The target was a nuclear transport factor 2 family protein from Actinomycetota.

Target sequence: MSEELQRIEEEWAAAVAASDVQAAGRILADDFVLTSSGGVSEHMPRDEWLAALTALDTRSLECADVYARELGDVAVVRARLRWEATMGDRDLSGEYLVADVFQRDGGRWKAAWRISTRLP

Starting minibinder: SLRDFDFKPIALAIIRVLGEGRPDPEEVVEFVKNFSRAFSKRFGEDDPELVRFFLELLKKREEEE

Computed backbone of the complex, before any changes:
């Protein structure tokens, strides 16, 4: 169970690092929202988030310290992300702590909410 | 849709996963601040009981170190 969610978090990080909009889109629920502090924007719905991938220059994104808890058709995952990235003249590189809320959809976990905090 | 789920069990699950392993307390405090703002923005109001409970849980984990 938690191995599946860890694999999904790693796939998500790899999709971001590759700017693979289609791979990332397959992970995100239709109603996905990013809520963040210290990142690109405090609030990004799914399609805005996917569009931002093409504006990002991500050199690497490492995913670690993955812990998951399932609540039936919902799961919550904590991860630590180390991101080397810029967007235009903005340097977004740093470490981020994320909590991801997944919802089961057709037997698959889809990300419905990422809460991301850039660490000092 | 996530709106069809009771957010309180979700928030408690977030608190639980933040406490797994040996978390750096400063990193967790930063997350709690962001989560409190995100909750207010997404739901249009604070839930003072939930925020207080979240912060107390983090405080207890810091004291265990």

Every structure and binding outcome here was predicted by computation rather than measured.

## Step 1: F5V and A38G

We began with F5V in the binder's opening loop and A38G in helix 2, which together scored above the starting design and were kept. Both smaller residues gave up packing, position 5 against target Asp73 and Val74, and position 38 against target Thr35. However, binder Arg37 gained a salt bridge to target Glu42 and a hydrogen bond to the target's Ser36 backbone, which may have outweighed those losses.

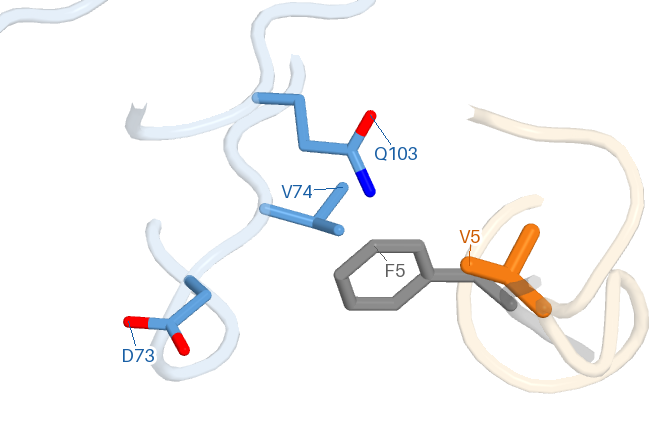
F5V is shown with the old side chain gray, the new one orange, and target Asp73, Val74 and Gln103 blue. These views use one predicted model apiece and draw its polar contacts as dashes; the text goes by what most predictions agree on, which may be fewer bonds.

## Step 2: I14V and F35L

With I14V in helix 1 and F35L in helix 2, predicted affinity fell. Binder Val14 still met target Val76, but Leu35 held only target Ile115, losing Trp113. Reaching that tryptophan probably required an aromatic ring.

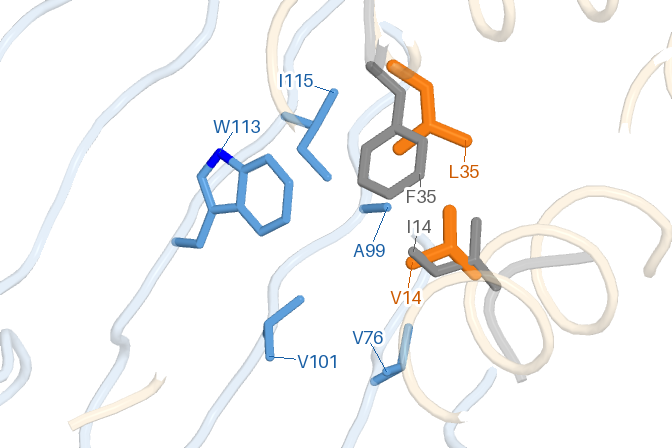
I14V and F35L appear with target Val76, Trp113 and Ile115.

## Step 3: L2V and R37K

Pairing L2V in the opening loop with R37K in helix 2 was strongly disfavored by the calculation. The shorter valine lost leucine's packing against target Val101, Ala112 and Trp113. Lysine kept the positive charge but none of arginine's contacts with target Ser36 and Glu42.

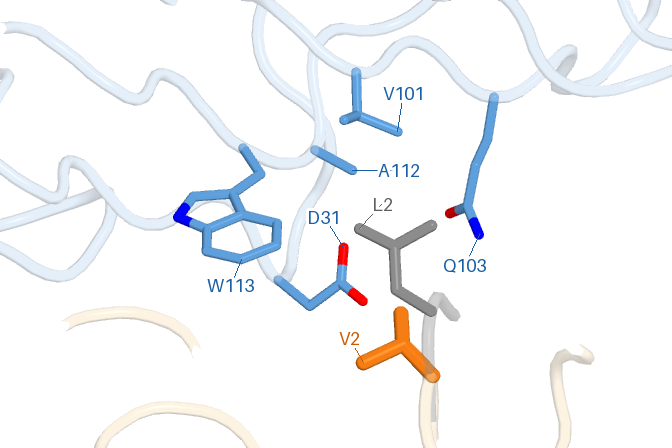
L2V is shown near target Val101, Ala112 and Trp113.

## Step 4: A13W and G38N

A13W in helix 1 and G38N in helix 2 came out far behind in the prediction. The binder could not be placed reliably, so its new contacts were unknown. Tryptophan may have crowded target Leu71 and Val76, where alanine had fitted.

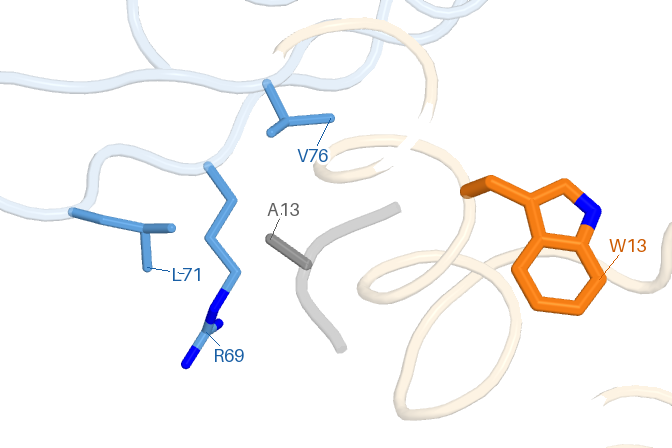
A13W is overlaid on the earlier pose beside target Arg69, Leu71 and Val76.

## Step 5: E30Q and F43E

Two helix 2 substitutions, E30Q and F43E, had a large negative predicted effect. Position 30 stayed at the fringe, near target Thr117. Binder Glu43 lost the ring's contact with target Trp113, and binder Leu2 and Phe39 lost theirs too, suggesting that the charge disrupted a hydrophobic cluster.

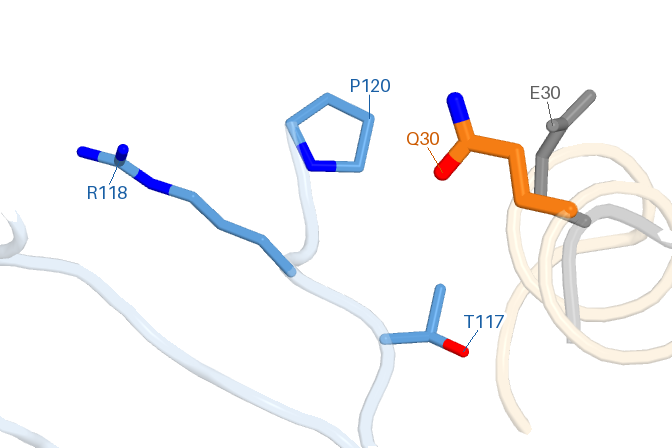
E30Q appears with target Thr117, Arg118 and Pro120.

## Step 6: R16E and F35Y

Predicted affinity rose with R16E in helix 1 and F35Y in helix 2, and both joined the best design so far. Binder Arg16 had sat beside another positive charge, target Arg69, whereas glutamate formed a salt bridge with it. Tyrosine preserved the packing against target Trp113 and Ile115. The charge reversal offered a plausible explanation, though it was not tested alone.

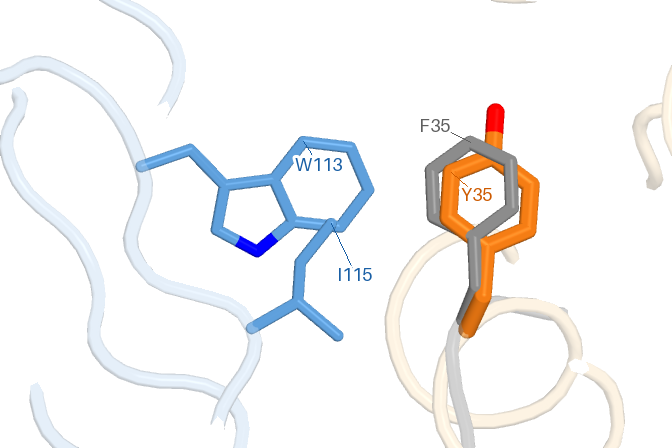
F35Y is shown against target Trp113 and Ile115.

## Step 7: G38Y and R42W

G38Y and R42W, both in helix 2, scored far below the best design so far. Tyrosine reached target Thr35, but the binder shifted. Tryptophan retained contact with target Trp113 while losing arginine's salt bridge to target Asp31 and its hydrogen bonds to the target backbone at Asp31 and Ala112. Bulk apparently could not replace that polar network.

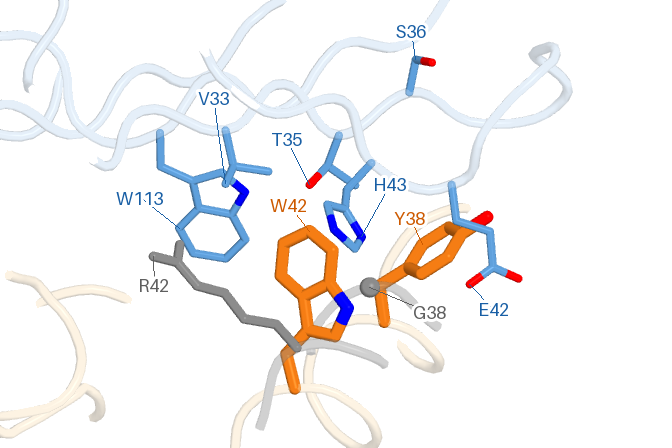
R42W and G38Y appear near target Val33, Thr35 and Trp113, with the old binder laid onto the new pose.

## Step 8: S1R and L2K

The calculation strongly disfavored S1R with L2K at the binder's N-terminus. Neither new residue settled against the target, whereas serine had made a backbone hydrogen bond to target Gln103 and leucine had covered target Val101, Ala112 and Trp113. That nonpolar patch probably suited lysine poorly.

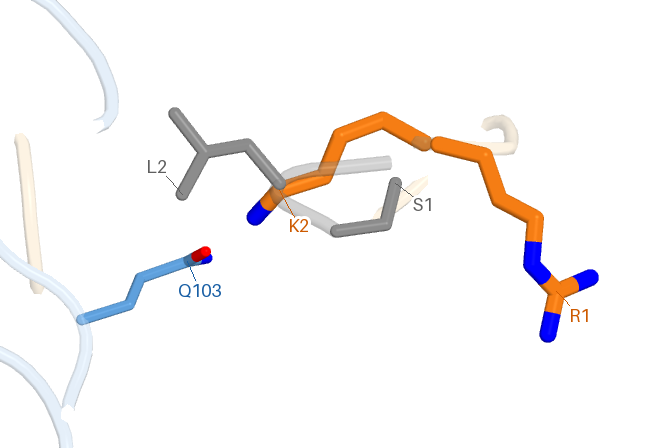
L2K and S1R appear near target Gln103, with the old binder laid onto the new pose.

## Step 9: S1P and E20A

Predicted affinity fell sharply with S1P at the N-terminus and E20A in the loop between the helices. The old residues had touched target Gln103 and Tyr67, respectively, but the new complex was too uncertain for contacts to explain the result.

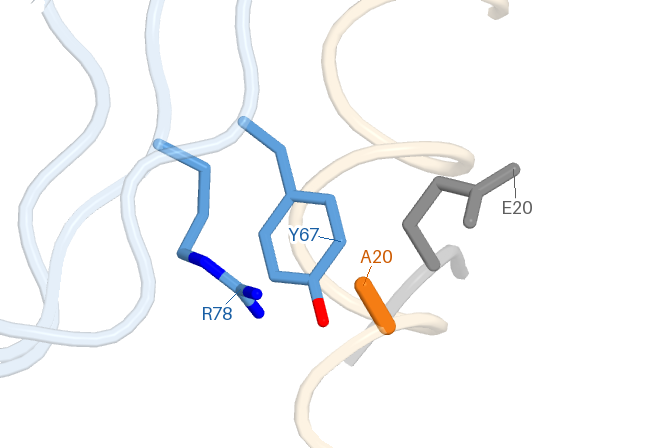
E20A is overlaid on the earlier pose beside target Tyr67 and Arg78.

## Step 10: L18V and F31Y

For L18V in helix 1 and F31Y in helix 2, the predicted effect was negative. Valine only grazed target Leu97, where leucine had packed. Tyrosine added hydrogen bonds to the target backbone at Ala99 and Ile115, but these perhaps failed to repay the lost packing or the cost of burying a hydroxyl.

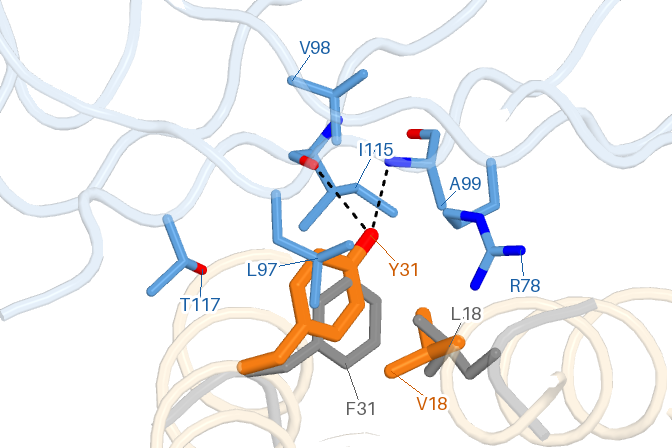
F31Y and L18V are shown with target Leu97, Ala99 and Ile115.

## Step 11: E30H and N34E

The helix 2 pair E30H and N34E came out far behind in the prediction. Histidine gained a hydrogen bond to target Thr117. Glutamate bonded to target Ser37 but lost asparagine's bonds to the target's Thr117 and Ser116 backbone, possibly because a carboxylate, unlike an amide, cannot donate hydrogen bonds.

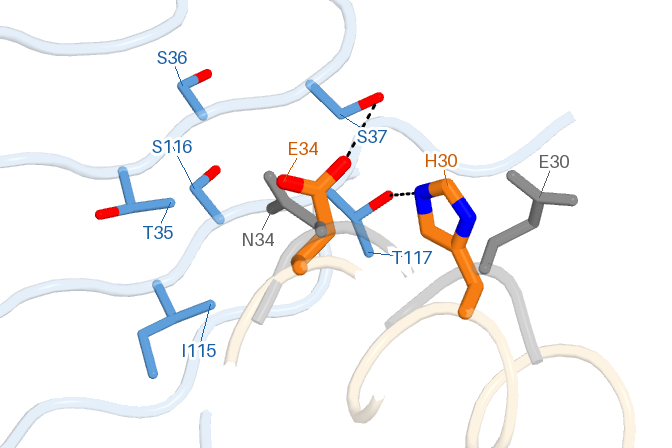
N34E and E30H appear with target Ser37, Ser116 and Thr117.

## Step 12: A13T and V17L

A13T and V17L, both in helix 1, were favored by the calculation and carried forward. Threonine stayed against target Arg69 and Val76 but left Leu71. Leucine kept valine's contacts with target Tyr67, Ala68 and Arg78, adding Val76, Val77 and a backbone hydrogen bond to Arg78. Its longer reach may have filled this surface better, though the substitutions were not separated.

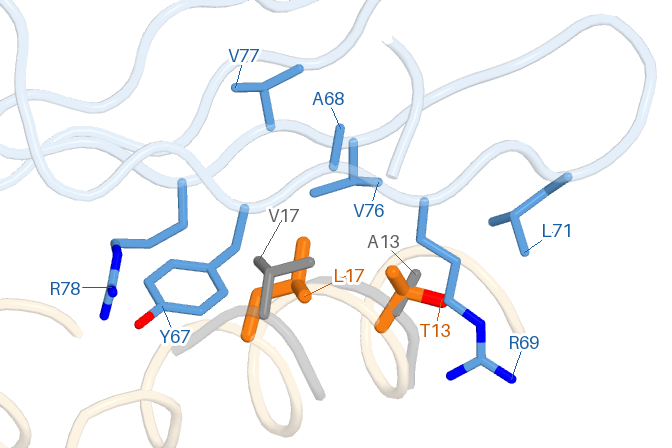
V17L and A13T are shown with target Tyr67, Arg69, Val76, Val77 and Arg78.

## Step 13: E30A and Y35A

E30A and Y35A in helix 2 scored below the best design so far. Position 30 still just brushed target Thr117, while binder Ala35 kept target Ile115 but lost Trp113. Binder Phe7 also left that tryptophan, as it had in step 2.

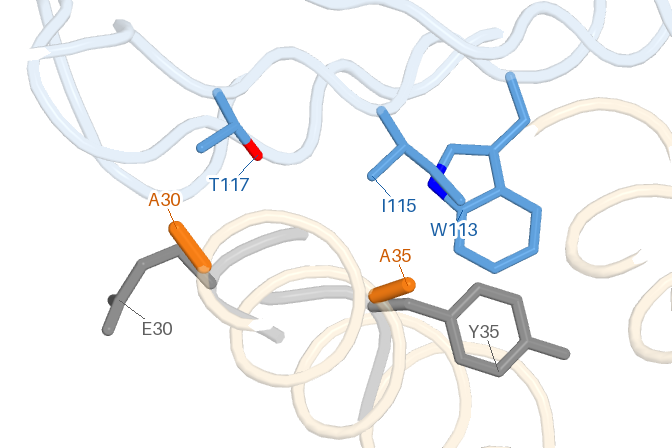
Y35A and E30A appear with target Trp113, Ile115 and Thr117.

## Step 14: R3K and Y35A

When Y35A was paired with R3K in the opening loop, predicted affinity fell again. Neither residue at position 3 engaged the target, and binder positions 7 and 35 again lost target Trp113. The repetition pointed to the missing ring as the likely cause.

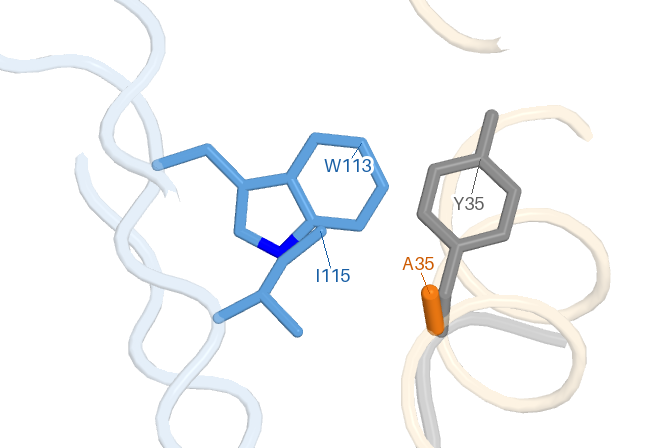
Y35A is shown beside target Trp113 and Ile115.

## Step 15: R22L and N34D

The calculation disfavored R22L in the connecting loop with N34D in helix 2. Position 22 made no lasting target contact either way. Aspartate bonded to target Ser37 and Thr117 but, like glutamate earlier, missed the Ser116 backbone, again suggesting a need for the amide.

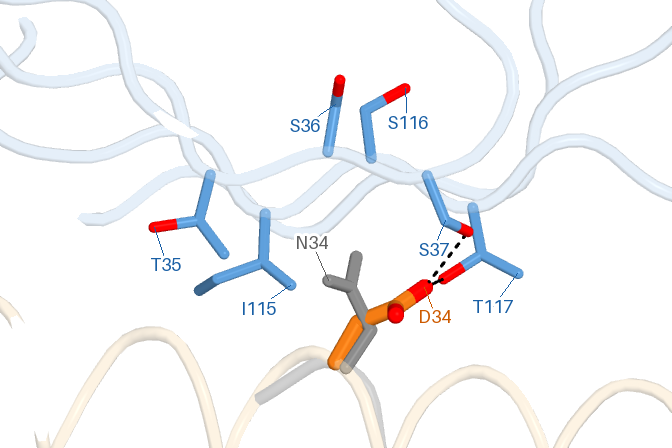
N34D appears with target Ser37, Ser116 and Thr117.

## Step 16: F39S and F43W

The predicted effect of F39S and F43W in helix 2 was strongly negative. Both phenylalanines had rested on target Trp113, and although the new tryptophan still did, serine did not. The binder shifted, suggesting that this aromatic cluster had helped set its position.

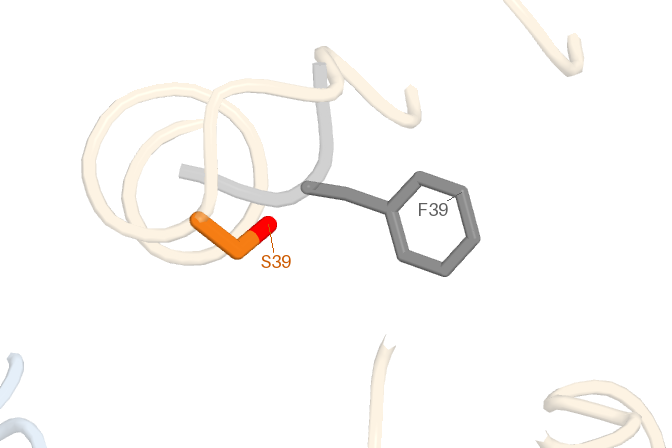
F39S is shown with the old binder laid onto the new pose and no target residue close enough to draw.

## Step 17: L18A and F43W

L18A in helix 1 with F43W in helix 2 came out behind in the prediction. Alanine made a backbone hydrogen bond to target Arg78 but lost Leu97, and binder Trp43 only skimmed target Trp113. Either loss of packing could have mattered.

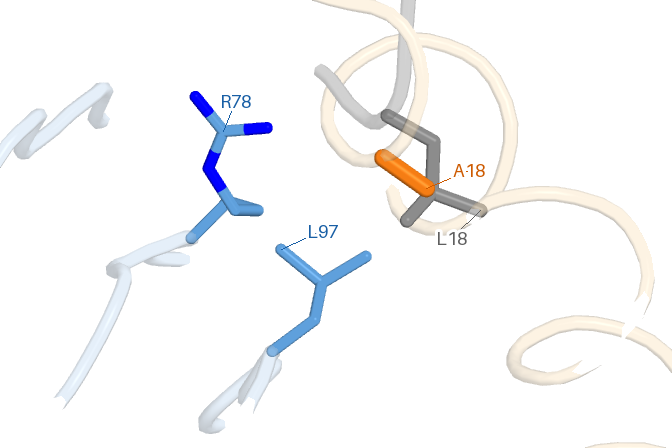
L18A appears beside target Arg78 and Leu97.

## What the predictions favored

The best design overall came from step 12. It carried F5V, A13T, R16E, V17L, F35Y and A38G, and scored far above the start, with a confidently predicted interface.

Final sequence: SLRDVDFKPIALTIIELLGEGRPDPEEVVEFVKNYSRGFSKRFGEDDPELVRFFLELLKKREEEE

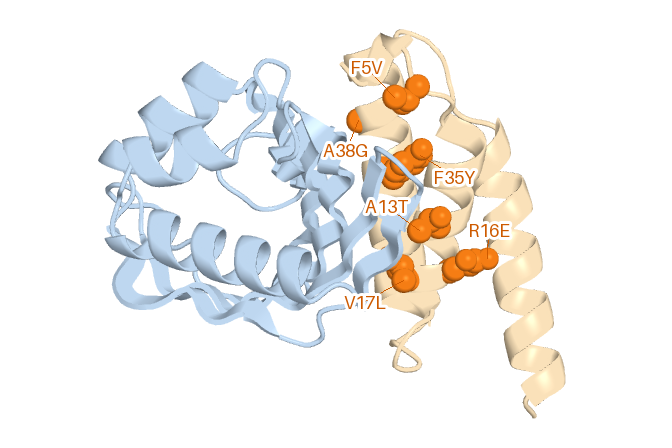
The final complex shows the target in pale blue and the binder in pale orange, with substituted side chains as orange spheres.

Because substitutions came in pairs, preferences at single positions remained inferences. Along the target's strands, the predictions favored hydrophobic side chains with enough reach: binder Leu2 on target Val101 and Ala112, Leu17 on target Tyr67 and Val76, and Leu18 and Phe31 on target Leu97. Around target Trp113, they favored the aromatic rings of binder Phe7, Tyr35, Phe39 and Phe43.

The favored polar partners were an acid at binder position 16 for target Arg69, asparagine at 34 for target Ser116 and Thr117, and arginines at 37 and 42 for target Glu42 and Asp31, respectively. The predictions argued against shortening the leucines, removing the rings, placing charge at binder positions 2, 34 or 43, and adding large side chains at 13 or 38.